The target is an NTP binding protein containing a STAS domain, from Pseudomonadota.

Target sequence: MIACDGERCRLGGAVTVDSVGGLLRELEPHLRGGVAELDFSAVEAADSAALALIFSAMRTARQEGRALRCTGMPASFTILADLYGVSDLLQA

Starting antibody Fv, with heavy chain (HC) and light chain (LC) each numbered sequentially: VH: QVQLVQSGAEVKKPGASVKVSCKAFGYTFIEYIIHWVRQAPGQGLEWVGWINPDFDITYYAQKFQGRVTMTRDTSISTAYMELSRLRSDDTAVYYCARSHQSKTQGLDSWGQGTMVTVSS VL: DIQMTQSPSSVSASVGDRVTIACQASQYINYFLNWYQQRPGKAPQLLIYKASTLQSGVPSRFSGSGSGTDFTLTINSLQPEDFATYYCQQEYIRLLTFGGGTKLEIK

The predicted pose of the binder on its target:
């Protein structure tokens, strides 16, 4: 589920291979309409598809001239990013 | 202190090109988008386009598409705007201004402006 | 393109007056509306961003309000230095647009 308010969208529930396609389609108009932050603090479950969601969202934001911030990421996101050698692509 | 310093006034003939520079001081250059905004004498503000110097991505107002090129040199914290096939209605003050690439905070610092005069 | 319409195009007022300037967007822009002041011969300066947030160093007599398509800038108790031209500008989409400006003149 996605809740957007101004420049921020909060994601909750599962961010997994089964949900990422739908989440990205829902996010796209917000990313093109002023959103510059994704908040993952309400995410309950994630797999490596969460990284794919983040990188796709970042590319869309770059087309709008924005550097997308990702906040509230659970430790599993940073562990997965480290395993795949992409940690520097995530917000510190 | 944040400062954007632009190159000096230019006088050009119709059909020529002009390249205006904007050097940034006092902040991390790649964190901010550089916008170019012009103002013809006695007229309002007209947005020309922006460059994101972090990603080297540009976006131009349709009116200037095909005549404007925006570039940057991150090693000297400098952005450039080149406008080609100049005509008399391109006479204006050209400003550079910055906006943060990840926070929505407006055009929070502006250069002093560069007068470009196009006359035969 | 998102067109920004300012009204009035000019206004005459006296020191101490309250002035309200309107800005209307041609489509929804949330609160991504900025206000600038331009004194004669000077570069514009940011006054307000995100419709209502004052930029650092801007006097509290300036205020902004609105969301969606309708926005206002209010100047309470005008000072001599406030006689300038004011522009609104949307930052909702990557193609930025300015309003036509409102010239505030001394009566």
């Amino acid at each position: 589920m996605i809740a957007c308010d101004g420049e921020r969208c909060r994601l909750g529930g599962a961010v997994t291979v089964d949900s990422v396609g739908g989440l990205l389609r829902e996010l796209e108009p917000h990313l093109r309409g002023g959103v510059a932050e994704l908040d993952f603090s309400a995410v309950e479950a994630a797999d490596s598809a969460a990284l794919a969601l983040i990188f796709s969202a970042m590319r869309t934001a770059r087309q709008e001239g924005r550097a997308l911030r990702c906040t509230g990421m659970p430790a599993s996101f940073t562990i997965l990013a480290d395993l795949y050698g992409v940690s520097d692509l995530l917000q510190a | 202190q944040v400062q954007l310093v632009q190159s000096g006034a230019e006088v050009k003939k119709p059909g020529a090109s002009v390249k205006v520079s904007c050097k940034a001081f006092g902040y991390t250059f790649i964190e901010y988008i550089i916008h170019w905004v012009r103002q013809a004498p006695g007229q309002g503000l007209e947005w020309v386009g922006w460059i994101n110097p972090d990603f080297d991505i540009t976006y131009y107002a349709q009116k200037f598409q095909g005549r404007v090129t925006m570039t940057r040199d991150t090693s000297i914290s400098t952005a450039y705007m080149e406008l080609s096939r100049l005509r008399s209605d391109d006479t204006a003050v050209y400003y550079c201004a910055r906006s943060h690439q990840s926070k929505t905070q407006g055009l929070d610092s502006w250069g002093q402006g560069t007068m470009v005069t196009v006359s035969s | 393109d998102i067109q920004m319409t300012q009204s009035p195009s000019s206004v005459s007022a006296s020191v101490g007056d309250r002035v309200t300037i309107a800005c209307q967007a041609s489509q929804y822009i949330n609160y991504f509306l900025n206000w600038y002041q331009q004194r004669p011969g000077k570069a514009p300066q940011l006054l307000i961003y995100k419709a209502s947030t004052l930029q650092s160093g801007v006097p509290s007599r300036f205020s902004g309000s609105g969301s969606g398509t309708d926005f206002t800038l209010t100047i309470n108790s005008l000072q001599p230095e406030d006689f300038a031209t004011y522009y609104c500008q949307q930052e909702y989409i990557r193609l930025l647009t300015f309003g036509g400006g409102t010239k505030l003149e001394i009566k």

Every structure and every effect on binding described here is a computational prediction, not a measurement.

The first variant changes LC glutamate 91 to aspartate, and the result is a large predicted loss. In the starting design, this CDR-L3 residue only grazes target Arg66. Aspartate keeps the charge but is one carbon shorter, and with it the antibody has no reliable placement on the target. So faint a contact does not explain a loss this large. The starting design remains the incumbent.

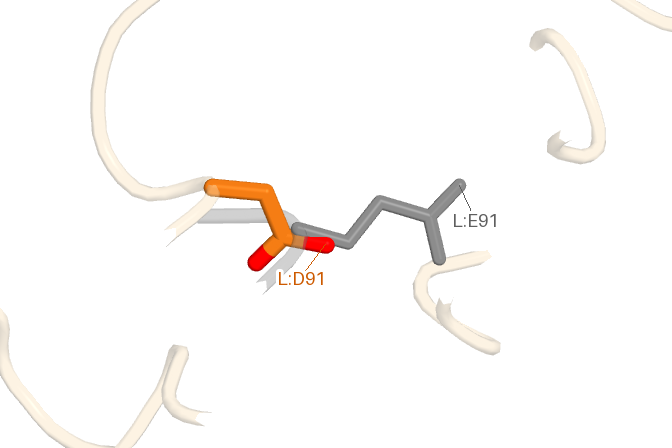
LC glutamate 91 to aspartate, with the old side chain gray and the new one orange; target residues, blue in the close-ups, are too distant to appear here. In every panel, a dashed line is a polar contact in that particular model; the text follows the consensus of the predictions, so the two can differ.

Mutating HC threonine 104 to histidine increases predicted affinity. The threonine, in CDR-H3, forms a hydrogen bond with target Glu7. Histidine instead rests against target Glu7 and Gly34 and hydrogen bonds to the backbone of that glycine. Its larger, polar ring appears able to span two target loops, using backbone that glycine leaves accessible. This variant becomes the incumbent.

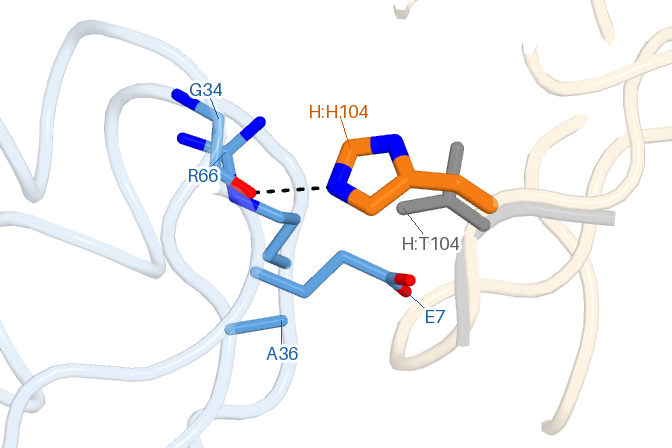
HC threonine 104 to histidine, with target Glu7, Gly34, Ala36 and Arg66.

Next door, HC lysine 103 to tryptophan brings a large predicted gain. Lysine hardly reaches Arg69, on a target strand, whereas tryptophan packs against it. LC Tyr31 also regains the hydrogen bond to the target Glu7 backbone that it has in the starting design. The mutation removes a positive charge near an arginine and supplies a broad aromatic surface, and either could account for the benefit. The new incumbent carries both HC Trp103 and HC His104.

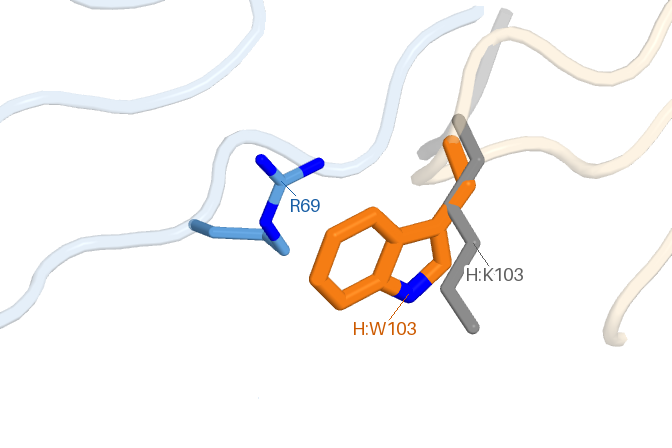
HC lysine 103 to tryptophan, beside target Arg69.

With HC serine 102 changed to leucine, the modelled interface deteriorates sharply. Serine hydrogen bonds to the backbone of target Ala67 and lies against target Arg69, to which its own backbone makes another hydrogen bond. The leucine variant yields no dependable binding arrangement. Leucine is bulkier and has no hydroxyl, so it probably fits poorly where the two chains approach this closely. HC Ser102 stays.

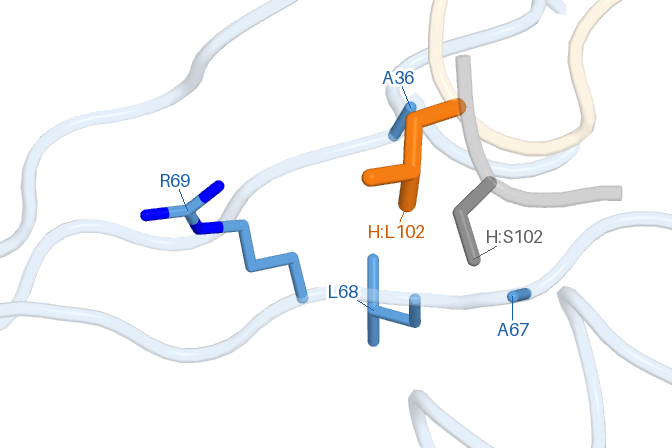
HC serine 102 to leucine, with target Ala36, Ala67, Leu68 and Arg69.

In CDR-L3, LC tyrosine 92 to lysine is predicted to be severely damaging. The tyrosine lies against target Gly33, and its backbone hydrogen bonds with that of target Gly34. With lysine, the complex cannot be modelled with confidence. Consecutive glycines offer exposed backbone that a flat ring can cover, and a flexible, charged chain is likely a poor substitute. The incumbent is unchanged.

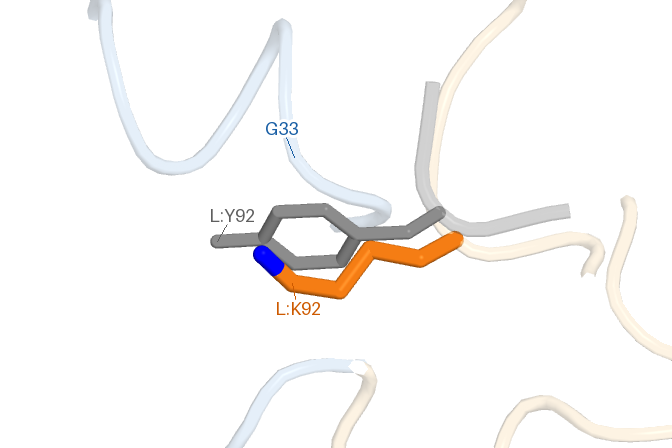
LC tyrosine 92 to lysine, next to target Gly33.

Changing LC tyrosine 92 to glutamine greatly decreases predicted affinity. No well-defined complex replaces the one in which tyrosine meets target Gly33 and Gly34. Glutamine is neutral, which suggests that lysine's charge is not the whole difficulty at this position. The mutation is dropped.

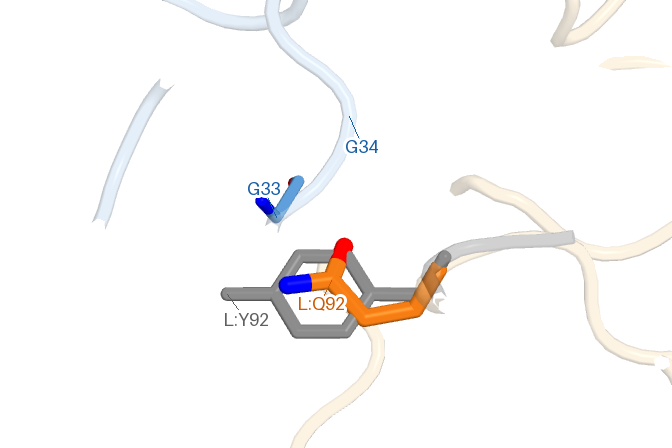
LC tyrosine 92 to glutamine, overlaid on the incumbent's pose, with target Gly33 and Gly34.

A large predicted loss also follows from LC tyrosine 92 to asparagine. The antibody's position on the target again becomes uncertain. Asparagine could in principle keep the backbone hydrogen bond to target Gly34, but that bond may depend on the tyrosine side chain holding the two loops together. The incumbent keeps its tyrosine.

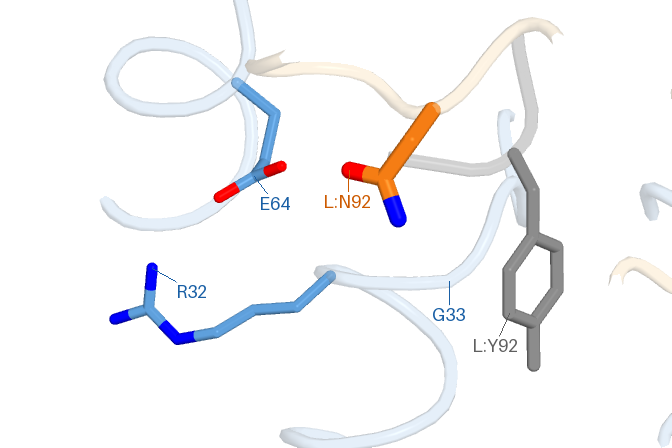
LC tyrosine 92 to asparagine, overlaid on the incumbent's pose, with target Arg32, Gly33 and Glu64.

The mutation of LC arginine 94 to leucine is predicted to diminish binding greatly. This CDR-L3 arginine engages a target helix, hydrogen bonding to the backbone of Gln63 while packing against Glu64 and forming a salt bridge with it. Leucine's side chain can make neither polar interaction. The antibody is modelled in a different pose, with the leucine against target Ser48 and Leu51, plausibly because the original site has lost an anchor. The variant is set aside.

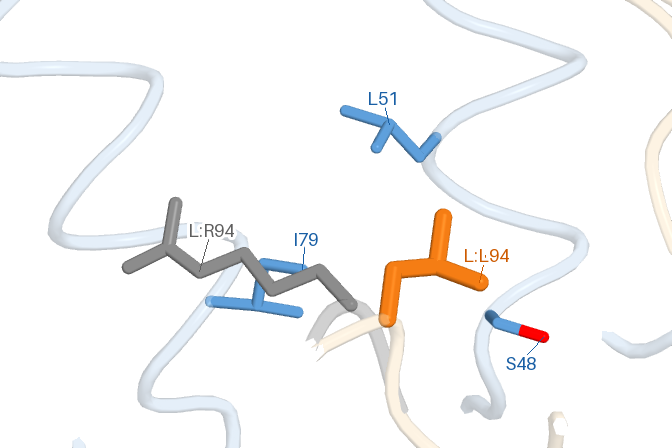
LC arginine 94 to leucine, with the incumbent superimposed on the new pose near target Ser48, Leu51 and Ile79.

Back in CDR-H3, HC glutamine 101 to valine gives a predicted loss. Valine preserves both the packing against target Ala67 and the hydrogen bond between their backbones, so the differences lie elsewhere. HC His104 picks up contact with target Arg66, but HC Asn52 loses its hydrogen bond to the target Gly65 backbone, and HC Phe55 no longer touches target Ala67. Valine branches close to the backbone and may shift the fit enough to loosen these CDR-H2 contacts. HC Gln101 is retained.

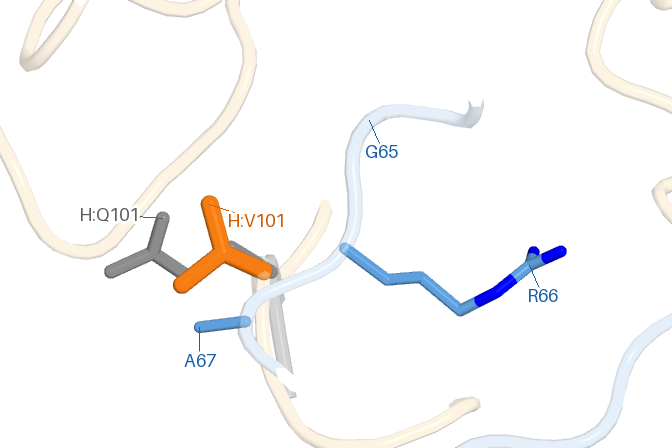
HC glutamine 101 to valine, with target Gly65, Arg66 and Ala67.

Predicted affinity falls steeply on changing LC isoleucine 93 to threonine. The isoleucine makes only marginal contact with target Arg32, yet the smaller, more polar threonine leaves the binding mode unresolved. The target contacts do not account for this, although isoleucine might support CDR-L3 between LC Tyr92 and LC Arg94. The incumbent stands.

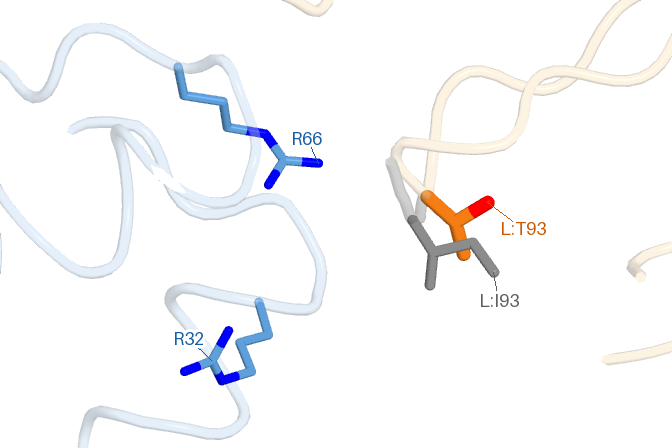
LC isoleucine 93 to threonine, with target Arg32 and Arg66.

For LC tyrosine 92 to leucine, the modelled interface deteriorates severely. The contacts with target Gly33 and Gly34 give way to a complex too uncertain to interpret. Hydrophobicity alone thus seems insufficient. Since lysine, glutamine, asparagine and leucine all fare badly, the likeliest requirement is tyrosine's broad, flat ring, though a role for its hydroxyl is not excluded. Tyrosine stays in place.

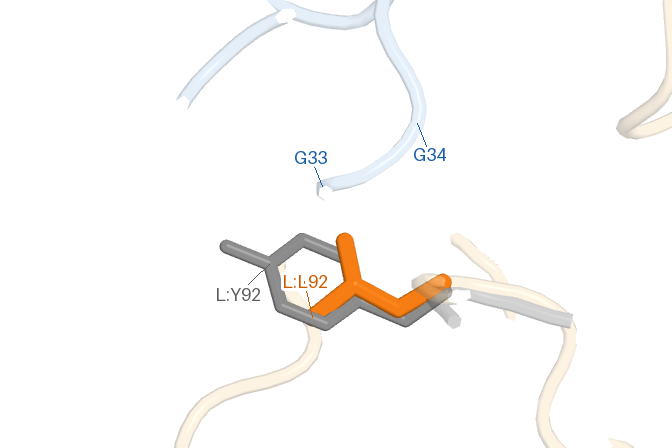
LC tyrosine 92 to leucine, overlaid on the incumbent's pose, with target Gly33 and Gly34.

In CDR-H2, HC tryptophan 50 to asparagine is predicted to be highly damaging. Tryptophan covers target Glu64 and Gly65, where the helix runs into a loop. With asparagine, no convincing docked arrangement emerges, probably because a small amide cannot replace the packing surface of the indole ring. The mutation is not carried forward.

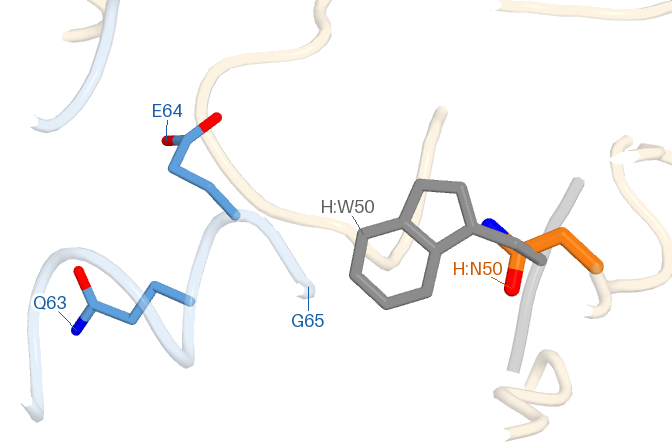
HC tryptophan 50 to asparagine, with target Gln63, Glu64 and Gly65.

Converting HC glutamine 101 to glutamate produces a large predicted loss. Glutamine sits against target Ala67 and pairs with its backbone, while the glutamate variant has no trustworthy pose. The two side chains are nearly the same shape, so the cost probably comes from placing a negative charge close to backbone carbonyls. Together with the milder loss for valine, this points to a preference for a neutral side chain that is unbranched near its base. The incumbent keeps glutamine.

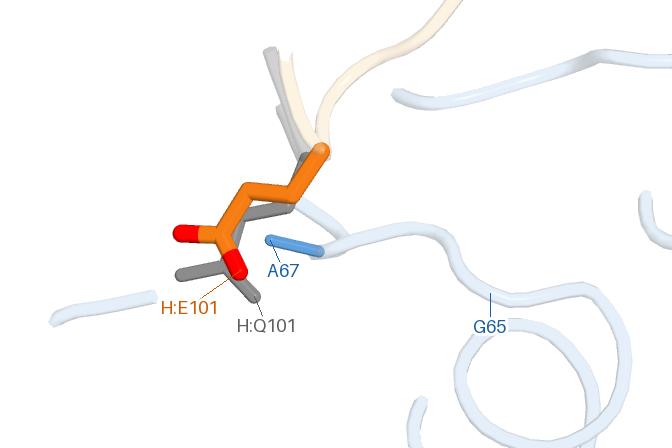
HC glutamine 101 to glutamate, with target Gly65 and Ala67.

When LC arginine 94 is mutated to serine, predicted affinity decreases sharply. Serine still touches target Glu64 and hydrogen bonds to it, but the salt bridge and the bond to the target Gln63 backbone are gone. Read alongside the leucine variant, this suggests that the position needs arginine's reach and positive charge, although the two are not tested separately. LC Arg94 remains.

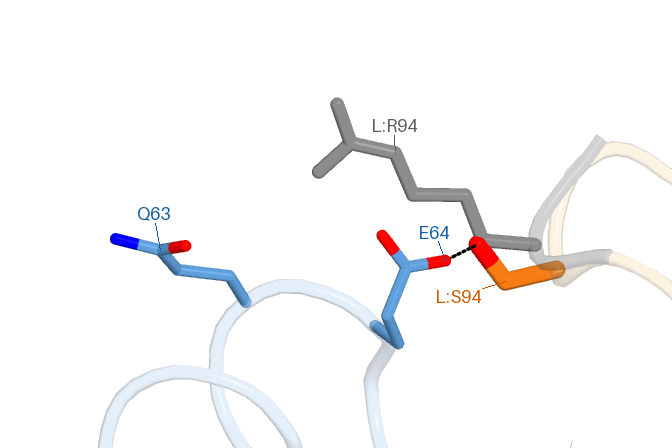
LC arginine 94 to serine, with target Gln63 and Glu64.

Changing HC glutamine 105 to serine is predicted to boost binding. Neither residue makes a persistent contact with the target, so the contacts offer no explanation. A smaller side chain may help CDR-H3 settle into the shape that presents HC residues 101 to 104. This variant becomes the incumbent.

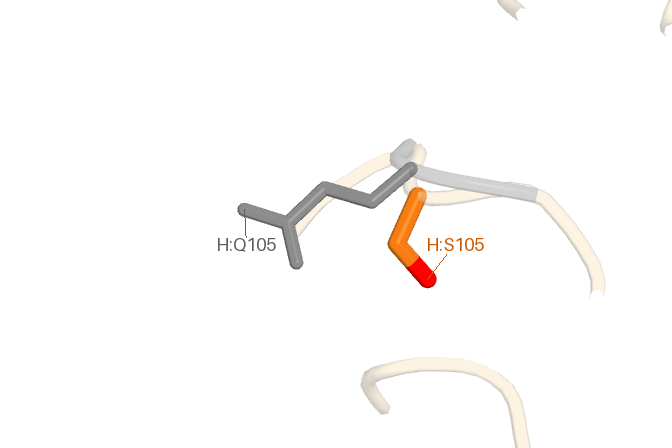
HC glutamine 105 to serine, with no target residue near enough to be drawn.

The best design of the series combines HC lysine 103 to tryptophan, HC threonine 104 to histidine and HC glutamine 105 to serine, with the LC unchanged. Its interface is modelled with confidence and shows a large predicted gain over the start.

Final sequence: VH: QVQLVQSGAEVKKPGASVKVSCKAFGYTFIEYIIHWVRQAPGQGLEWVGWINPDFDITYYAQKFQGRVTMTRDTSISTAYMELSRLRSDDTAVYYCARSHQSWHSGLDSWGQGTMVTVSS VL: DIQMTQSPSSVSASVGDRVTIACQASQYINYFLNWYQQRPGKAPQLLIYKASTLQSGVPSRFSGSGSGTDFTLTINSLQPEDFATYYCQQEYIRLLTFGGGTKLEIK

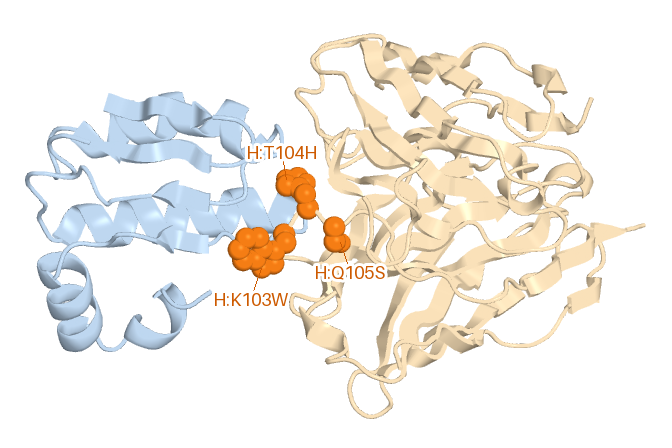
The whole final complex, with the target pale blue, the antibody pale orange and the side chains that differ from the start as orange spheres.

The predictions favor a binder that covers this target's glycine-containing loops with aromatic rings and hydrogen bonds to their exposed backbone. LC Tyr92 lies on target Gly33, HC His104 on target Glu7 and Gly34, and HC Trp50 on target Glu64 and Gly65. Among the charged target residues, Arg69 is better matched by tryptophan than by lysine at HC 103, and Glu64 by the long, positive LC Arg94. Along the target backbone from Ala67 to Arg69, the preference is for neutral glutamine at HC 101 and small, polar serine at HC 102.

Other contacts are present but untested. HC Ile33, Asn52, Phe55 and Ile57 gather around target Arg62, Gly65 and Ala67. LC Tyr31 and Phe32 cover target Gly6 and Glu7, and LC Lys50 forms a salt bridge with that glutamate.

The predictions argue against replacing the rings at LC 92 or HC 50, adding bulk at HC 102, introducing a negative charge or early branching at HC 101, and putting a shorter, neutral residue at LC 94. Positions with little or no target contact also need care, since the modelled interface favors glutamate at LC 91, isoleucine at LC 93 and serine at HC 105.